The binder covers a small, alanine-rich helix and the loops that precede it on a bacterial bacteriocin-protection protein. It is a nanobody, and residues are numbered sequentially along each chain rather than by an antibody scheme. All structures and outcomes are computed, not measured, and real binding may differ.

Target sequence: MSDTPQTTTPAPGSAPSAAASSPALPGGVVHELPADLAASLLADPPTAQLWRGLTPLGRNEFVCWVEDAKKPETRARRIRRTGEEMHEGKRRPCCWPGCKHRERTGR

Starting nanobody: QVQLVESGGGLVQAGGSLRLSCAASESVLRRFVMGWFRQAPGPEREFVATILPGDGITYYRNSVKGRFTISRDNAKNTVYLQMNNMKPEDTAVYYCAAFGSPGRGLFGIKFYWGQGTQVTVSS

Predicted structure:
């Protein structure tokens, strides 16, 4: 299904969650996409497209990295860097040792 | 419980200005990222601008930076989009949106939408 907005819904506030699925931005394996990162990705359609092209594991690593920031300025920088690193060809955050919140597998 | 009602759309000449308003139900601006999206004739809805809850950090689509300003009035539960130096390519139905992940969701982001307001920029 395409990212089609539910733009003609006459009863705002009572709208079903189906209308909230578009535009679609997927999250990771164990981490859902936080709203501030989502807002940053949506601001640039080529960046949003790169995000959709990541694997669930790759998205999970970026989300985990962003969420691990302790200070707001570090979080904001990691959000900006997520888009920049994807445009540089990265499929996971540079120099991040990996999400500790999922089971490690050989797959 | 999330209610969003847009107003302020209309016809404007290229180079002109228009201000959109989005009245939201109580608490929405404190809990959600608020934003504007637009859908022109054609296949895709596109992001225009957002304002984050709390600190009010804003994001803009590159093609509108410097021309459009998103703002809010928390006391009135209202978000605005000031559109200046408008171009024919800005012609679209504009939708107010609220989104975020307030609970433990799986994947993706849930969106709540208004009904939309038409903006037409004549050349």
């Amino acid at each position: 299904m395409s990212d089609t907005p539910q733009t003609t819904t006459p009863a705002p506030g009572s709208a079903p969650s189906a209308a909230a699925s578009s535009p679609a931005l997927p999250g990771g394996v164990v981490h859902e996409l936080p709203a501030d990162l989502a807002a940053s990705l949506l601001a640039d359609p080529p960046t949003a497209q790169l995000w959709r092209g990541l694997t669930p594991l790759g998205r999970n690593e970026f989300v985990c990295w962003v969420e691990d920031a302790k200070k707001p300025e570090t979080r904001a920088r990691r959000i900006r860097r997520t888009g920049e690193e994807m445009h540089e060809g990265k499929r996971r955050p540079c120099c991040w040792p990996g999400c500790k919140h999922r089971e490690r597998t050989g797959r | 419980q999330v209610q969003l009602v847009e107003s302020g759309g209309g016809l404007v000449q290229a180079g002109g200005s228009l201000r959109l308003s989005c009245a939201a139900s109580e608490s929405v601006l404190r809990r959600f990222v608020m934003g504007w999206f637009r859908q022109a004739p054609g296949p895709e809805r596109e992001f225009v601008a957002t304002i984050l809850p709390g600190d009010g950090i804003t994001y803009y689509r590159n093609s509108v930076k410097g021309r459009f300003t998103i703002s809010r009035d928390n006391a009135k539960n209202t978000v605005y989009l000031q559109m200046n130096n408008m171009k024919p390519e800005d012609t679209a139905v504009y939708y107010c949106a609220a989104f975020g992940s307030p609970g433990r969701g799986l994947f993706g982001i849930k969106f709540y939408w208004g009904q939309g307001t038409q903006v037409t920029v004549s050349s």

On the target helix, binder V33 rests against A35, L52 against D36, Y59 against A39 and S40, and F47 against L42 and A43. Binder T50 and F99 also meet A39. In CDR3, S101 hydrogen-bonds to target E32 and the L33 backbone, while binder F37, F111 and W113 gather around target P23. This design is the first reference, and each candidate is built from and compared with the reference of the moment.

The first candidate, L52T/F107G/I109V/K110I, is computed to be strongly unfavorable. Three edits shrink binder side chains that touch the target: L52 at D36, F107 at G28 and V29, and I109 at L33 and A38. No reliable binding pose remains. Lost nonpolar packing is a plausible cause, but it cannot be separated from the edit at K110.

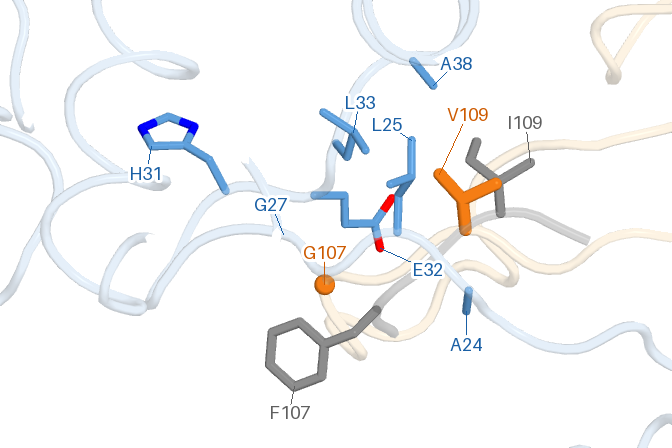
Binder edits I109V and F107G near target L25, G27, E32, L33 and A38, with old side chains in gray, new ones in orange and target residues in blue. In every panel, a dashed line is a polar contact in that particular model; some don't hold up in repeat predictions, and the text doesn't count them.

With R104Y/F111L, predicted affinity falls sharply. Binder R104 only grazes target E32, whereas the F111 ring lies against S22, P23 and L42. The candidate cannot be placed with confidence. Aromatic rings stack well on proline, so leucine may cover P23 poorly, although removing a positive charge near E32 could also contribute.

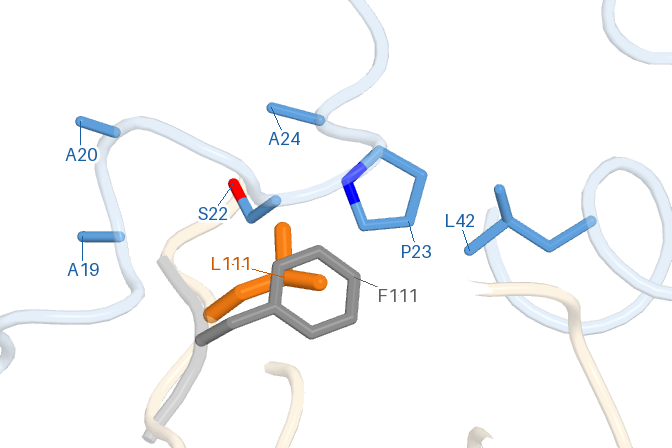
Binder edit F111L beside target S22, P23 and L42.

L52Y/G108L is predicted to be severely damaging. In the reference, binder L52 sits against target D36, and G108 lies at the edge of contact with L25 and G27. Both edits add bulk, and the complex becomes uncertain. Crowding or the loss of glycine's backbone freedom may be responsible.

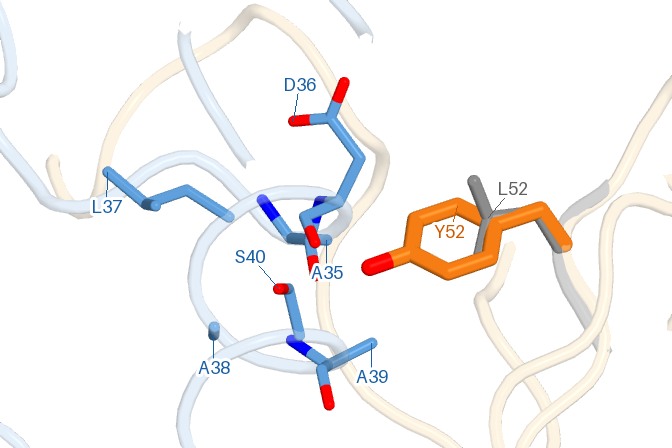
Binder edit L52Y, laid onto the reference pose, near target A35, D36 and A39.

For K110L alone, the predicted effect is strongly negative. Binder K110 has no stable contact with the target, yet the leucine version yields no dependable pose. The contacts do not explain this result, though it suggests that losing K110 could have been enough to harm the first candidate.

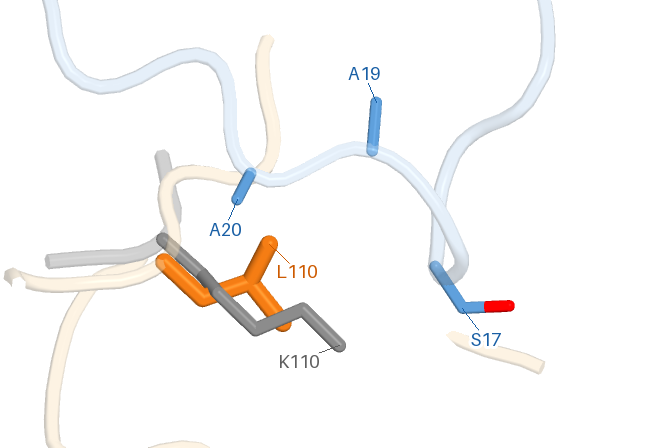
Binder edit K110L with target S17, A19 and A20.

Predicted binding is greatly reduced by G105V/K110P. Binder G105 only brushes target E32 and K110 has no steady partner, so little direct contact is at stake, but the pose is no longer well defined. Valine and proline both restrict the backbone and may distort CDR3, and the lysine is again removed.

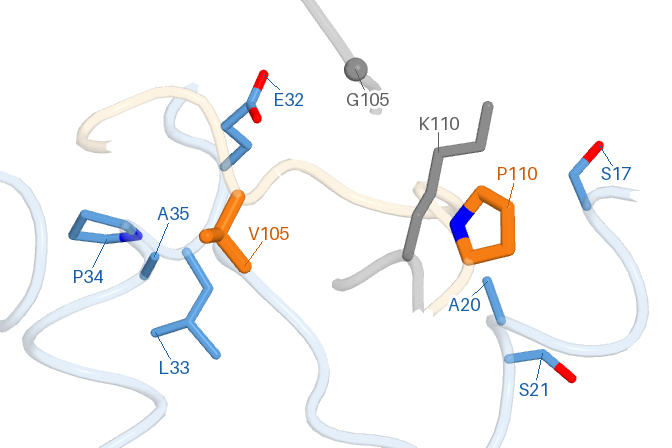
Binder edits G105V and K110P, laid onto the reference pose, with target S17, A20, S21 and E32.

G103R/L106G/F107L/F111L is computed to be highly unfavorable. Binder G103 and L106 lightly touch target E32, while F107 covers G28 and V29 and F111 covers S22, P23 and L42. No trustworthy complex emerges. Losing both rings may weaken packing on the target loops, although neither edit is isolated.

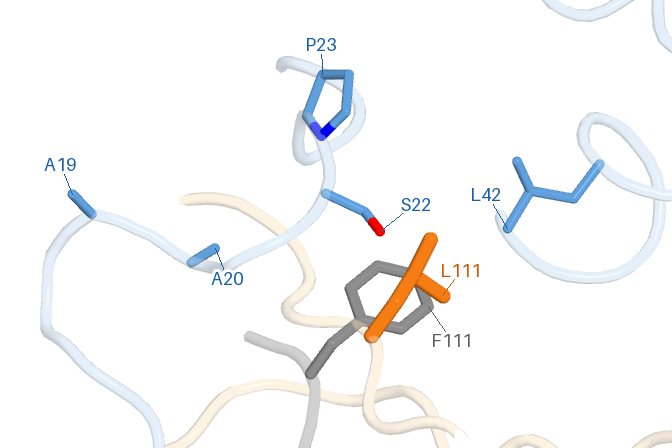
Binder edit F111L among target A20, S22, P23 and L42.

With L29Y, predicted affinity rises. Neither leucine nor tyrosine at this CDR1 position contacts the target steadily. Instead the pose shifts: binder F99 gains contact with target A38, and F107 meets E32 and forms a backbone-to-backbone hydrogen bond with L33. The tyrosine probably acts indirectly, perhaps through loop shape. This candidate becomes the reference.

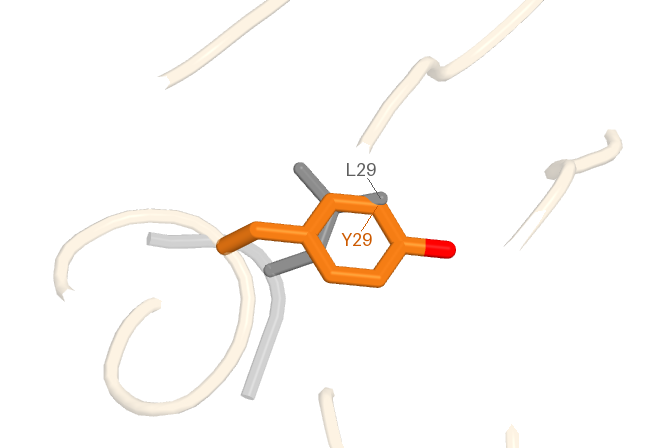
Binder edit L29Y, with the old binder laid onto the new pose and no target residue close enough to be drawn.

L52V/I57R is predicted to be advantageous. Binder I57 has no steady partner, but R57 lies against target D36 and forms a salt bridge with it, despite the like charge of target R75 nearby. The smaller V52 still touches D36. Elsewhere, binder S101 hydrogen-bonds to E32 but loses its packing there and its bond to L33, and F99 leaves A38. The new charge pair is the likeliest source of the gain, and both edits are carried forward.

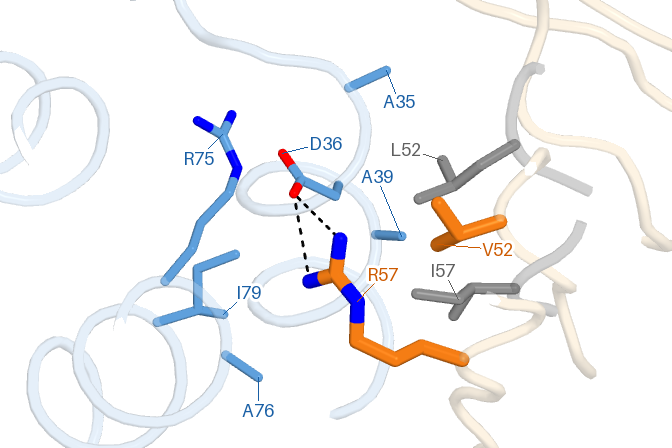
Binder edits I57R and L52V near target D36, R75, A76 and I79.

The predicted effect of R57I/L106G is strongly negative. Returning to isoleucine removes both the packing and the salt bridge at target D36, while binder position 106 stays in marginal contact with E32. This supports the value of R57, although a glycine that loosens CDR3 may share the blame.

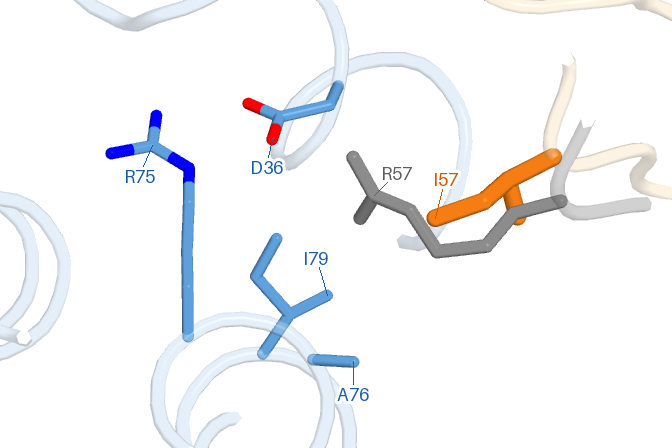
Binder edit R57I near target D36, R75 and A76.

F107S leaves predicted binding essentially unchanged. In the current reference, binder F107 only skims target E32. Serine gives up that contact, and binder R57 gains one with target A76. The ring appears dispensable in this pose, but the edit is not adopted here.

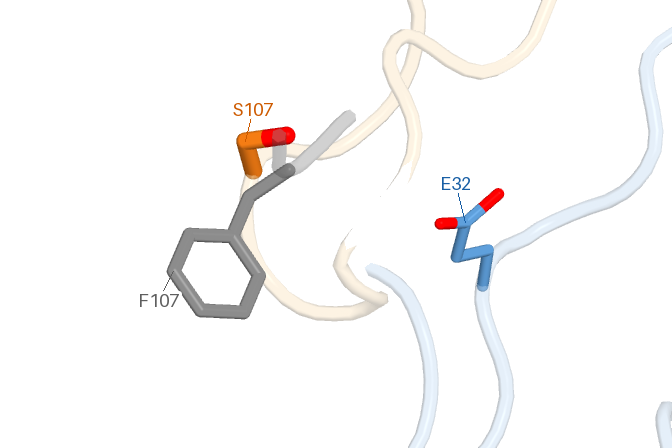
Binder edit F107S beside target E32.

Predicted affinity falls steeply with D55E/Y59L/G100Y/R104S. Binder L59 retains the tyrosine's contacts with target A39 and S40, and positions 55 and 100 still just reach P72 and A35, respectively. The pose shifts, giving binder S104 and G103 backbone hydrogen bonds to E32 and bringing F37 onto L42 and T50 onto A39. However, binder V52 and R57 both stop packing against D36, a loss that may outweigh the added contacts.

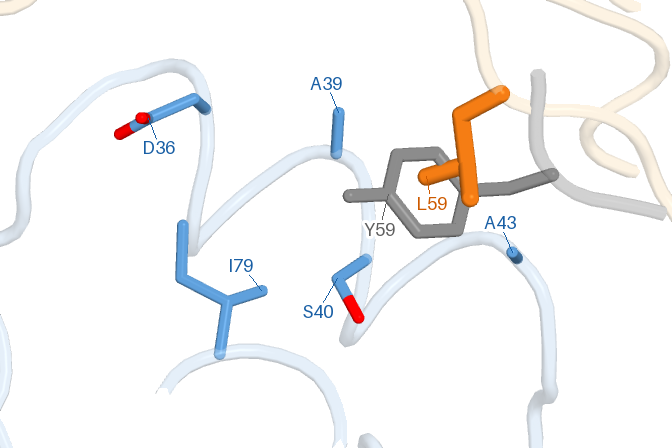
Binder edit Y59L near target A39, S40 and A43.

T50Y/G105P is computed to be very unfavorable. Binder T50 is by now in slight contact with target A39, as G105 is with E32, and the edited nanobody has no reliable placement. Tyrosine may be too large for the space against the helix, and proline may forbid a turn that glycine allows.

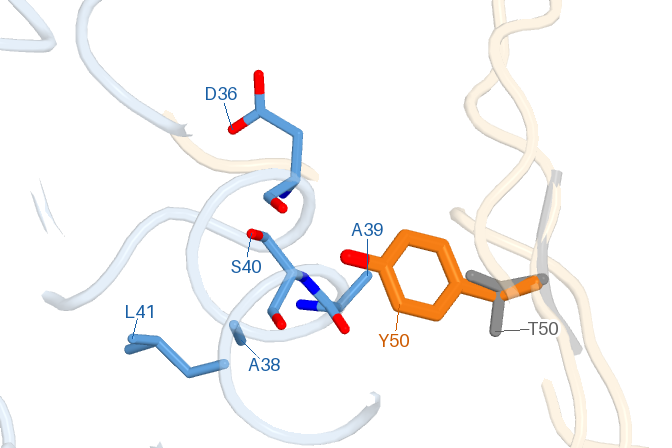
Binder edit T50Y, laid onto the reference pose, near target D36, A39 and S40.

With V33I/D55N/Y59F/L106I, predicted binding is much reduced. Binder V33 rests on target A35 and Y59 on A39 and S40, while D55 and L106 lie at the fringe, near P72 and E32. The edits are conservative, yet the pose becomes uncertain. Extra bulk against A35 or the missing tyrosine hydroxyl could matter, but the contacts single out no cause.

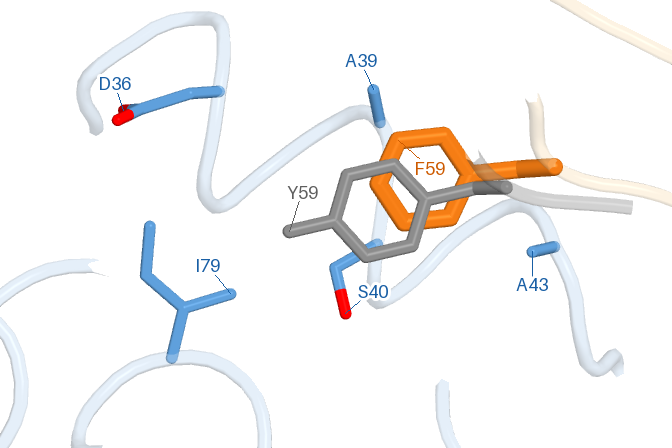
Binder edit Y59F near target D36, A39 and S40.

V33I/T50L/R57N/G103N is predicted to be highly damaging. It enlarges the binder side chains facing target A35 and A39, removes the charge paired with D36, and replaces a glycine near E32. No dependable pose results. Alanines let a partner approach a helix closely, so crowding may compound the loss of the salt bridge.

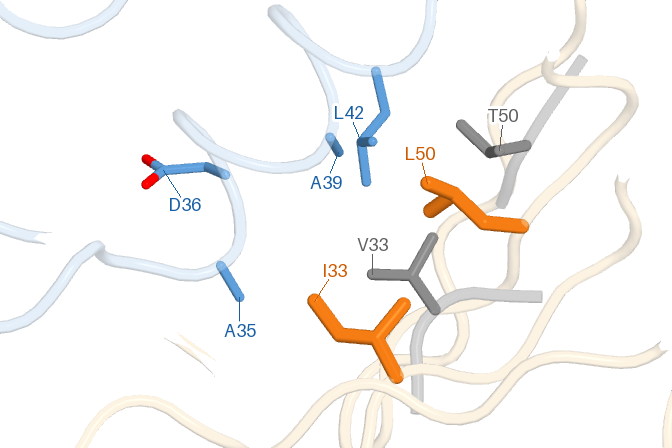
Binder edits V33I and T50L facing target A35, D36, A39 and L42.

The reversion Y29L has a negative predicted effect. Neither residue holds a contact with the target, and the decline comes even though binder S101 recovers its hydrogen bond to the target L33 backbone. This agrees with an indirect benefit from Y29, which stays in the reference.

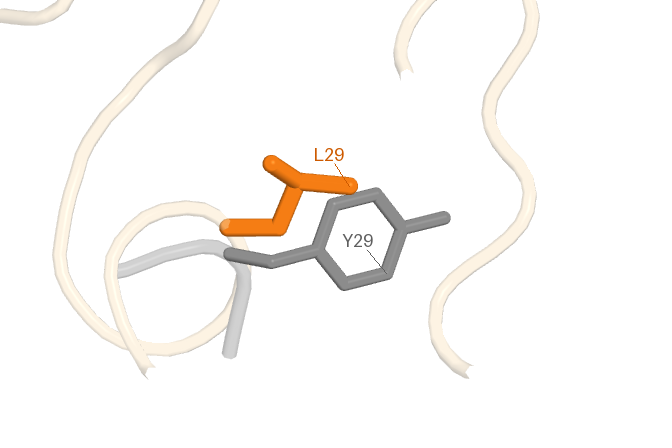
Binder edit Y29L, with no target residue close enough to be drawn.

For V52T/F99R/G100L/G105A, predicted affinity falls by a wide margin. In the reference, binder V52 meets target D36 and F99 meets A39, while the two glycines graze A35 and E32. The candidate cannot be positioned reliably. Arginine may put an unpaired charge on a nonpolar patch, and leucine may crowd A35.

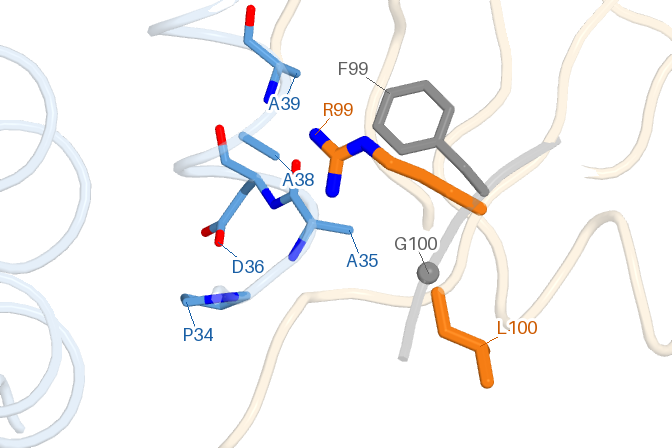
Binder edits F99R and G100L, laid onto the reference pose, near target A35, A38 and A39.

Predicted binding is improved by V28T/P102S/F107S/I109L. Binder position 28 still has no steady contact, S102 comes within light reach of target E32, and S107 drops away from it. Binder L109 keeps the contact with A38 but not L33. As the pose shifts, binder R57 reaches A76, and S101 trades its hydrogen bond to E32 for packing there and a bond to the L33 backbone. F107S alone is predicted to be neutral, so the gain probably involves the other edits, perhaps by letting CDR3 settle without its proline. All four enter the reference.

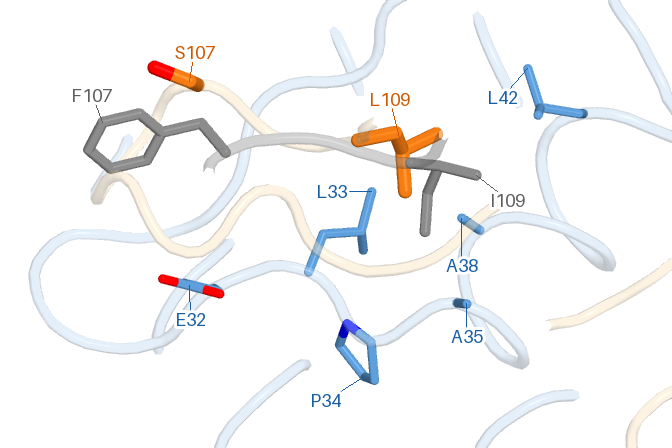
Binder edits I109L and F107S near target E32, L33 and A38.

Y112W is predicted to be tolerated, with no clear gain. Neither aromatic side chain at this binder position engages the target steadily, which fits the neutral result. The reference keeps Y112.

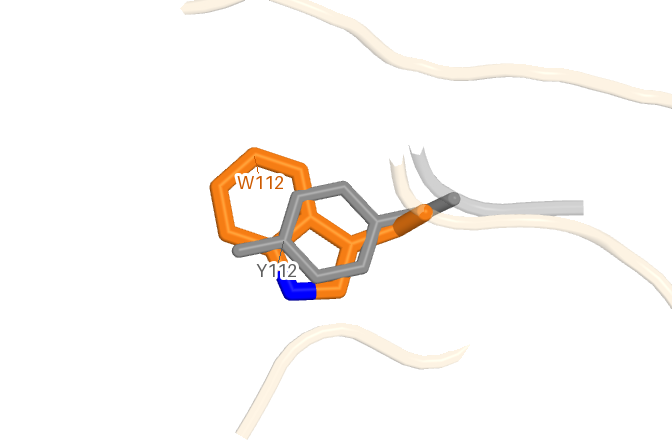
Binder edit Y112W, with no target residue close enough to be drawn.

The best design overall carries V28T/L29Y/L52V/I57R/P102S/F107S/I109L. Its predicted binding is greatly improved over the start, and its interface is modelled with confidence.

Final nanobody: QVQLVESGGGLVQAGGSLRLSCAASESTYRRFVMGWFRQAPGPEREFVATIVPGDGRTYYRNSVKGRFTISRDNAKNTVYLQMNNMKPEDTAVYYCAAFGSSGRGLSGLKFYWGQGTQVTVSS

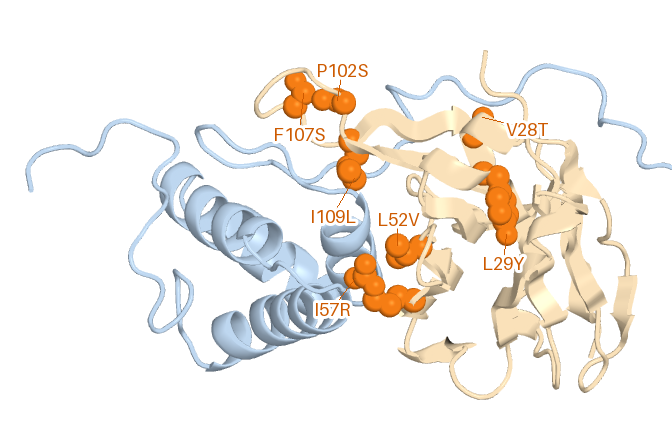
The whole final complex, with the target in pale blue, the binder in pale orange and side chains that differ from the start as orange spheres.

Against this target, the predictions favor a close, largely nonpolar fit to the helix. Binder V33 meets target A35, L109 meets A38, and the rings of F47, Y59 and F99 surround A39. At target D36, they favor a compact V52 together with the salt-bridging R57. The target loops are held by aromatic binder residues F37, F111 and W113 around P23, by the aliphatic L106 on G28 and V29, and by hydrogen bonds from S101 to the L33 backbone and from the G103 backbone to E32.

Single edits also favor keeping binder Y29 and K110, although neither has a steady target contact, whereas position 107 accepts serine and 112 accepts tryptophan. The predictions argue against added bulk at binder positions 33, 50, 52 and 100, replacing the CDR3 glycines, removing R57, and losing the rings at 59, 99 or 111. These cautions come from combined edits, so the share of each position remains uncertain.